Client: The target is bacterial large ribosomal subunit protein uL24.

Target sequence: MALTKFKKGDTVQVITGKDKGKTGKVLEVAKNDFSIMVEGLGLVIKHRRPRKSNEKGQKLTRPTFFAQSKVMLVCSNCGKLSRVSIVTAENGEKSRVCKKCNRTV

Starting minibinder: SKEKIKQVIEISEIIFENLNYRKNPDLKEDYEQFLELKKDPELGEDEQLEELVIIVYGLFIEAPKDKSVRFMKKIVEEILAQ

Predicted starting complex, target first:
Amino acid sequence: MALTKFKKGDTVQVITGKDKGKTGKVLEVAKNDFSIMVEGLGLVIKHRRPRKSNEKGQKLTRPTFFAQSKVMLVCSNCGKLSRVSIVTAENGEKSRVCKKCNRTV
Amino acid sequence: SKEKIKQVIEISEIIFENLNYRKNPDLKEDYEQFLELKKDPELGEDEQLEELVIIVYGLFIEAPKDKSVRFMKKIVEEILAQ
């Protein structure tokens, strides 16, 4: 499988949609679905409705997978929003290179 | 390849229309990003294809689950498998 543009641990910023401008750390990448889960983003609020017990409803917030098209990488080297190129070394190892500073990320 | 890029662009236009993007502000933003990628003279062919595919799969994530969307997803998968 080719190296994905995003990895667990990356910092990303939302560039479209309701969370535009927010940043967060990548928790998981769903490679085959072009989806991403980011800490603190894409949260879903769920309430359990108690029927029988005196249990109070609880607010549950969970991150969800959302489209990779909604984020761009915040480069760890230059700090700018950037797309990445995938570069294959002579030994077959693949790495990501920031398009703005040309450093491996 | 330029042929794959052309095919992805053509199906992307159909997908956006099928989703009625003009009535959805989030899809309008995605469409503007699509237009920028379509015309960007500084993108290499491989980079352009990858960015376009990311947008298209984003549309599939947000789309209603109906027969036309599933059919269009299969078409995209076939284009990419060539």

Consultant: Every structure and every effect on binding discussed here is predicted by computation rather than measured.

Client: The first round makes the replacement E51N in the binder's third helix. What happens?

Consultant: It brings a large predicted loss. E51 forms salt bridges with target K5 and R83, and with asparagine there the binder has no reliable placement. That suggests a negative charge matters beside these basic residues. The starting design remains the current lead.

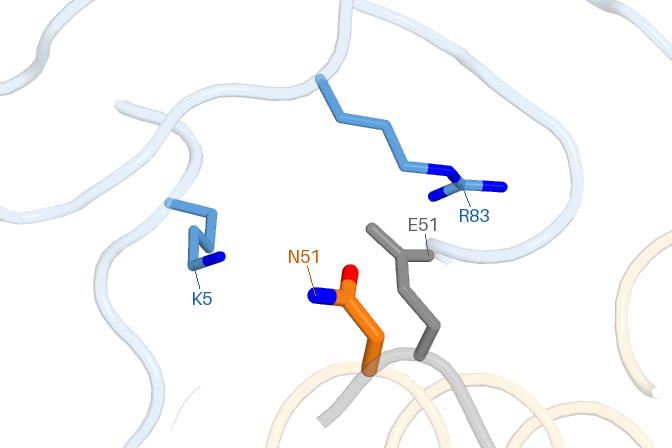
E51N near target K5 and R83, with the old side chain in gray, the new one in orange and target residues in blue. Dashes in these pictures mark polar contacts in a single prediction; only those that persist from model to model count as bonds in the text.

Client: What about E47D and E51D together, in that same helix?

Consultant: This is expected to be a much stronger binder, and it becomes the current lead. Position 47 trades its salt bridge with target K99 for one with K5, keeps its hydrogen bond to S85 and adds one to the I86 backbone. D51 holds target K5 but lets go of R83, while binder Q33 settles against target I15. Shorter acids may let the helix sit closer, though neither replacement can be credited alone.

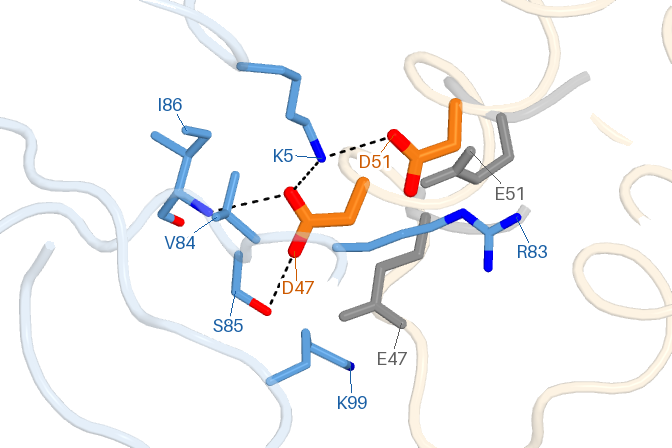
E47D and E51D with target K5, R83, S85, I86 and K99.

Client: And D47E with I54T, also in helix 3?

Consultant: The pair scores far below the current lead. E47 still rests on target S85 but loses its hydrogen bonds and the K5 salt bridge. T54 keeps isoleucine's contacts with target Q68 and S69 but not K5, and binder E50 comes away from target L3 and K5. The looser hold around K5 is a plausible cause.

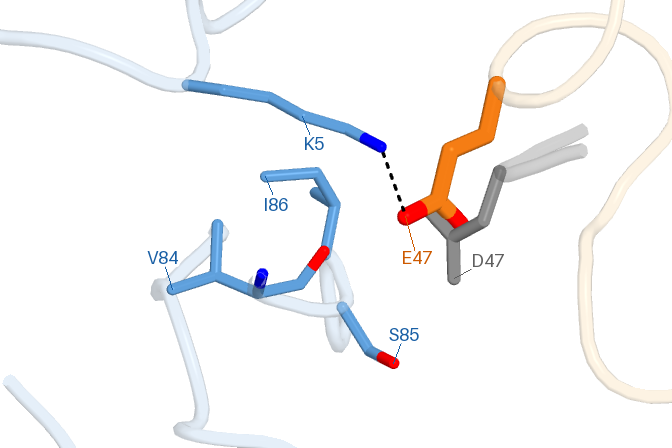
D47E with target K5, V84, S85 and I86.

Client: How does Q33K in helix 2 fare alongside E50N in helix 3?

Consultant: The modelled interaction gets much weaker. K33 stays against target I15 but swaps a hydrogen bond to R83 for one to the S69 backbone. N50 still lies on target L3 and K5. Binder D40 and D51 gain salt bridges to target R83, while binder L37 loses touch with it. Both replacements make the binder more positive, which may suit this basic surface poorly.

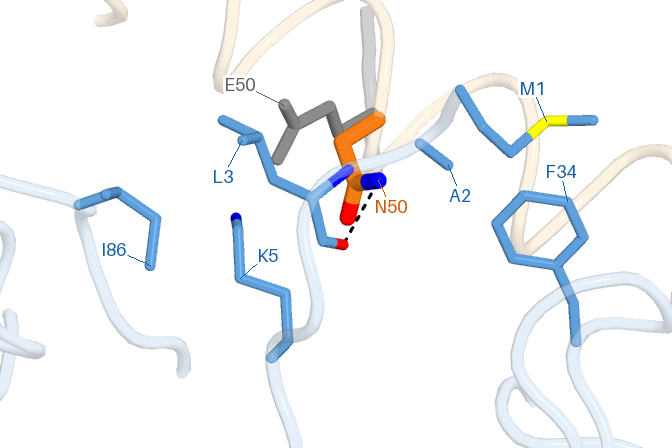
E50N with target residues including L3, K5 and F34.

Client: What do L49V and I54S do in helix 3?

Consultant: They are expected to hurt considerably. L49 only grazes target M1, and valine makes no lasting contact. S54 meets target F34 and Q68, whereas isoleucine covers K5, Q68 and S69. New contacts elsewhere, including a salt bridge from binder D30 to target K70, do not compensate. Lost hydrophobic bulk at 54 is the likelier cause, but this round does not isolate it.

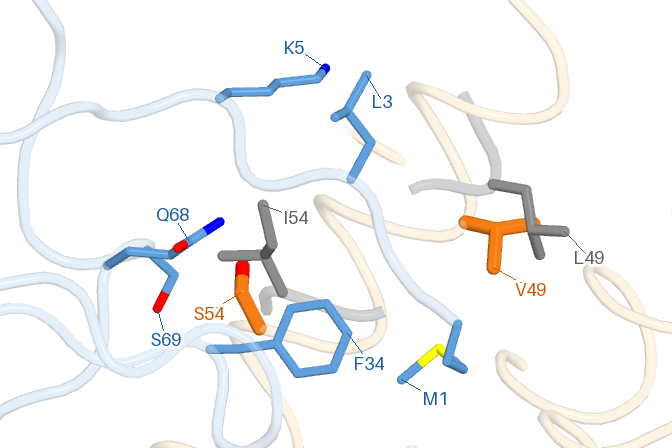
I54S and L49V with target M1, K5, F34, Q68 and S69.

Client: And E42Q, in a binder loop?

Consultant: Predicted binding is essentially unchanged, so the current lead stays. The backbone hydrogen bond from E42 to target K99 disappears with nothing in its place, suggesting that it contributes little.

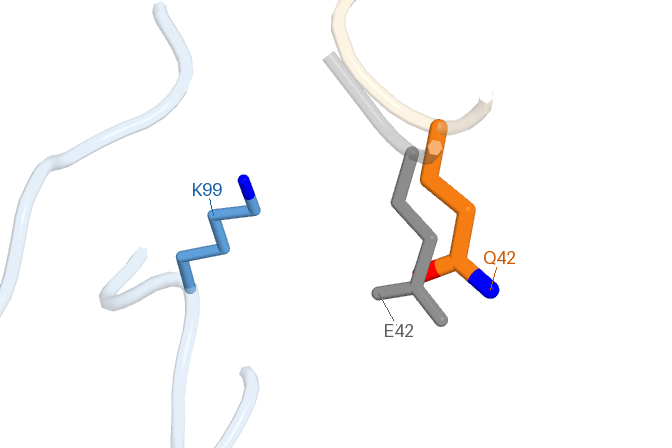
E42Q beside target K99.

Client: What does I54F do on its own?

Consultant: It gives a large predicted loss. Isoleucine fits among target K5, Q68 and S69, while the phenylalanine variant finds no convincing docked position. Being hydrophobic is apparently not enough, and the rigid ring may be too big for the space.

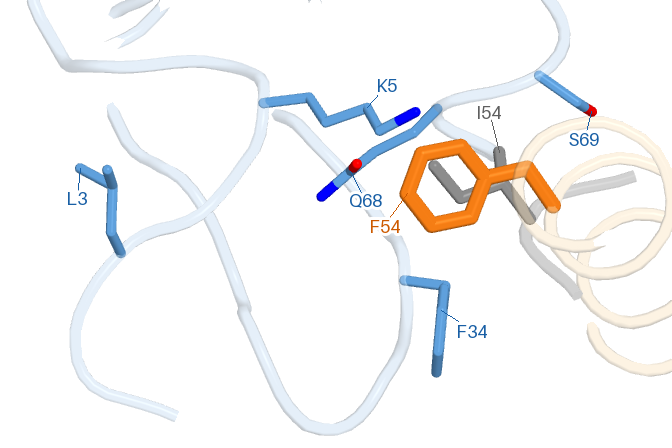
I54F among target K5, F34, Q68 and S69.

Client: Suppose I54S is paired with Y57W, a helical turn along.

Consultant: That design is expected to be a much weaker binder. S54 hydrogen bonds to target Q68 but gives up isoleucine's packing. W57 keeps tyrosine's contact with target F34 and also reaches D33, bonding to its backbone, while binder Q33 leaves target I15. The added polar contacts seem a poor exchange for a close nonpolar fit, though tryptophan's own effect is unknown.

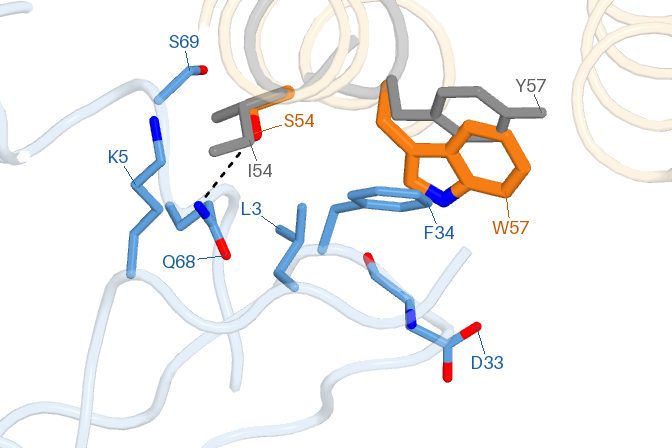
I54S and Y57W with target K5, D33, F34, Q68 and S69.

Client: What about Y57I alone?

Consultant: It scores below the current lead. Both side chains lie against target F34, and binder D30 gains a salt bridge to target K70, so the contacts alone do not explain the drop. A broad aromatic ring may cover F34 better than a branched side chain does.

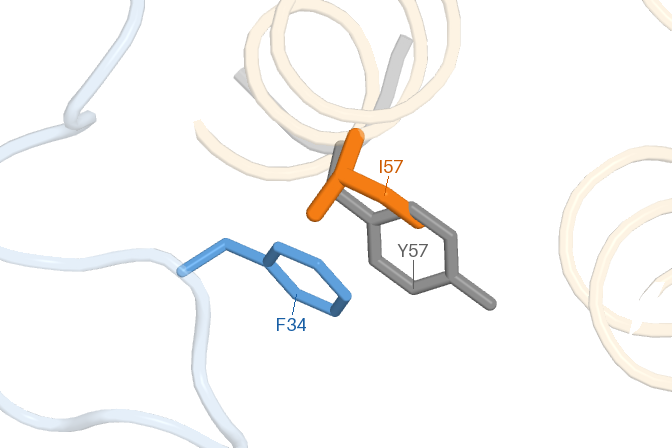
Y57I beside target F34.

Client: This round combines E29S in helix 2 with D51E. How does it do?

Consultant: The modelled interaction gets weaker. E29 leans on target T16, hydrogen bonds to the G17 backbone and pairs with K20, whereas serine only brushes I15 and T16. E51 loses aspartate's salt bridge to target K5. Both sites loosen, so either could be responsible.

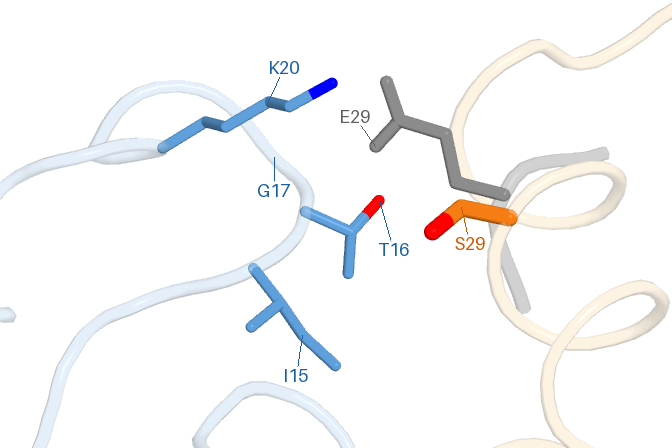
E29S with target I15, T16, G17 and K20.

Client: And I54H?

Consultant: Histidine is expected to hurt badly. It touches target F34 and Q68 but loses K5 and S69. A flat, polar ring probably cannot fill this spot the way compact, nonpolar isoleucine does.

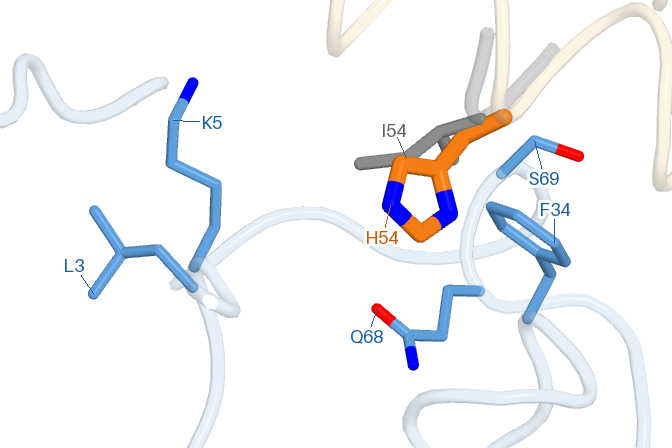
I54H among target K5, F34, Q68 and S69.

Client: What comes of D47V with G58N, both in helix 3?

Consultant: The predicted loss is large, and no dependable complex emerges. Valine's side chain cannot reproduce D47's salt bridge to target K5 or its hydrogen bonds to S85 and I86. G58 just skims target A67 and S69, so asparagine might crowd them. Either change could be enough.

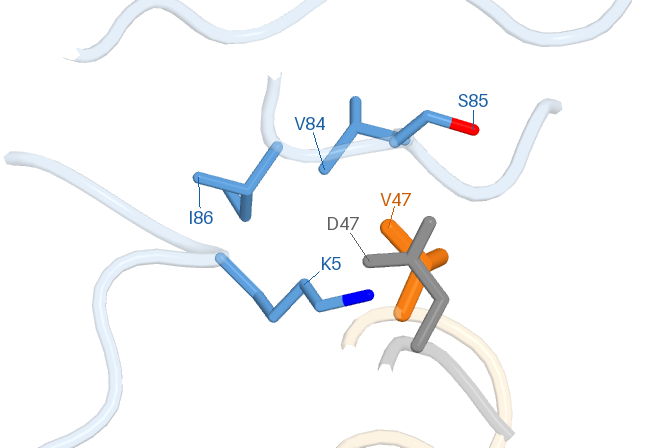
D47V, overlaid on the earlier design's pose, with target K5, V84, S85 and I86.

Client: How about Q33D by itself?

Consultant: It scores far below the current lead. Glutamine lies against target I15 and hydrogen bonds to R83, but with aspartate the binder's position becomes uncertain. An acid might seem a natural partner for arginine, yet this one may be too short to reach it and too polar beside I15.

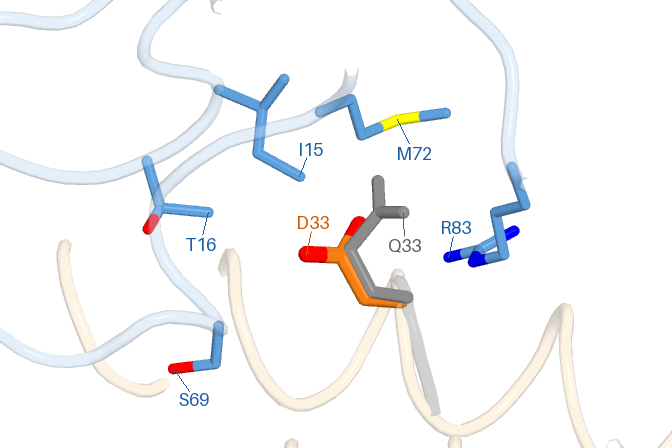
Q33D, overlaid on the earlier design's pose, with target I15, T16, S69, M72 and R83.

Client: What does K39N do in helix 2?

Consultant: It is expected to help, and this design becomes the current lead. Neither residue makes a persistent target contact, and binder E42 loses its backbone bond to target K99, so the contacts do not explain the gain. Removing a positive charge might ease long-range repulsion from the basic target.

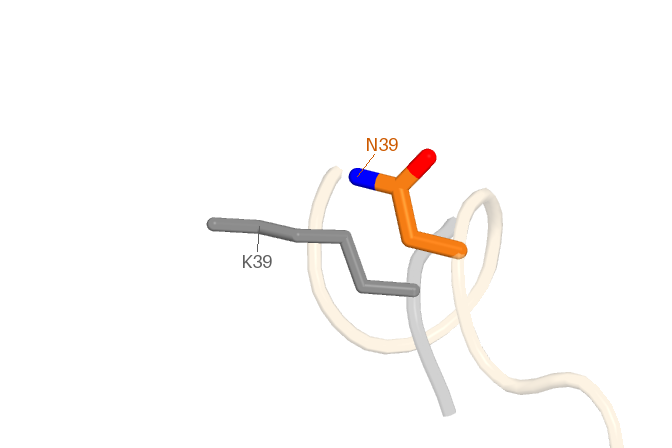
K39N, with no target residue close enough to be drawn.

Client: And D30L in helix 2, together with D51E?

Consultant: This is expected to be a weaker binder. Position 30 exchanges a salt bridge with target K70 for packing against T16 and S69, and binder E62 also leaves K70. E51 keeps the bridge to target K5 and touches R83. The cost could come from releasing K70 or from the longer acid at 51.

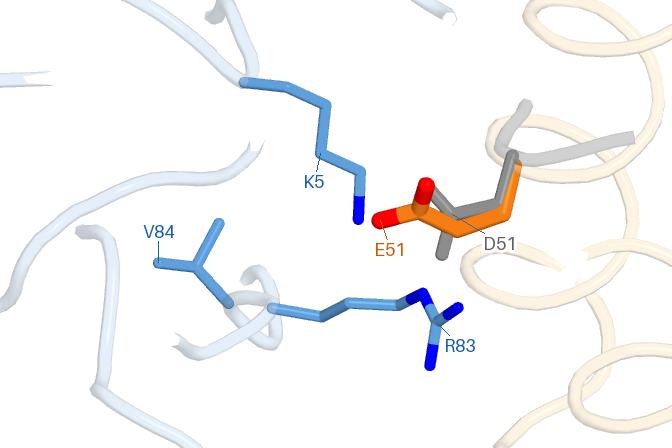
D51E with target K5, R83 and V84.

Client: How does D26L in helix 2 do with D51Q?

Consultant: The modelled interaction gets far weaker, with no trustworthy binding arrangement. In the current lead, D26 hydrogen bonds with target T16 and G17, and D51 pairs with target K5. Glutamine removes that charge, echoing E51N, although leucine at 26 may share the blame.

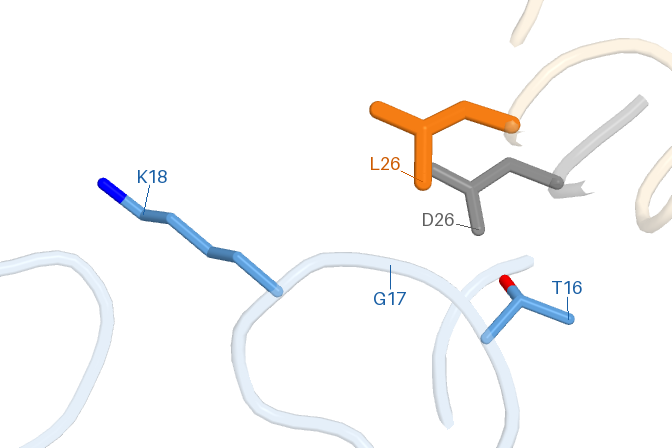
D26L with target T16, G17 and K18.

Client: What about E29I in helix 2 with V53L in helix 3?

Consultant: The pair gives a predicted gain and is carried forward. I29 stays against target T16, giving up a hydrogen bond there and the salt bridge to K20. L53, like valine, sits on target F34. Binder D26 and D51 gain packing on target T16 and R83 respectively, while binder E62 leaves target K70. Better nonpolar fit may outweigh the lost polar contacts, but the two replacements cannot be separated.

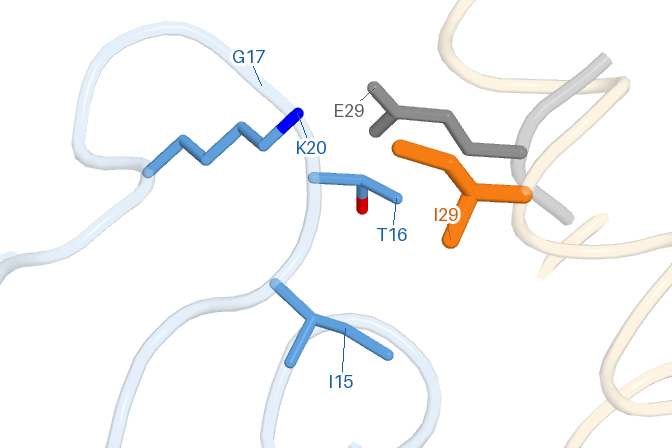
E29I with target I15, T16, G17 and K20.

Client: Which design comes out best overall?

Consultant: The one carrying E29I, K39N, E47D, E51D and V53L. It is expected to be a much stronger binder than the start, and its interface is predicted with confidence.

Its sequence: SKEKIKQVIEISEIIFENLNYRKNPDLKIDYEQFLELKNDPELGEDDQLEDLLIIVYGLFIEAPKDKSVRFMKKIVEEILAQ

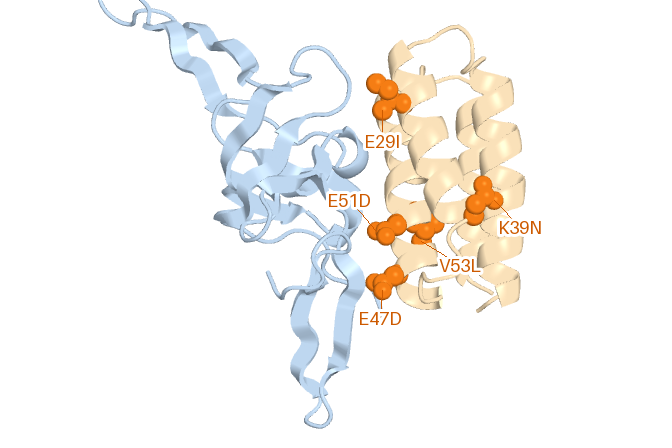
The whole final complex, with the target in pale blue, the binder in pale orange and side chains that differ from the start as orange spheres.

Client: So what does this target want from a binder?

Consultant: The predictions favor short acids at binder positions 47 and 51, both pairing with target K5, with D47 also reaching S85 and the I86 backbone. Binder E50 lies alongside, against target L3 and K5. Further along helix 3 they favor a hydrophobic face: isoleucine at 54 among target K5, F34, Q68 and S69, with leucine at 53 and aromatic tyrosine at 57 on F34. Binder I61 extends that face to target A67, though no replacement tests it.

On helix 2, the favored design has glutamine at 33 spanning target I15 and R83, binder E36 and L37 also on R83, and binder D26 and I29 against target T16. Neutral asparagine is preferred to lysine at 39.

The predictions argue most directly against a neutral amide at 51, a ring at 54, aspartate at 33 and isoleucine at 57. Paired replacements also caution, less conclusively, against small polar residues at 54, giving up aspartate at 47 and making the binding face more positive.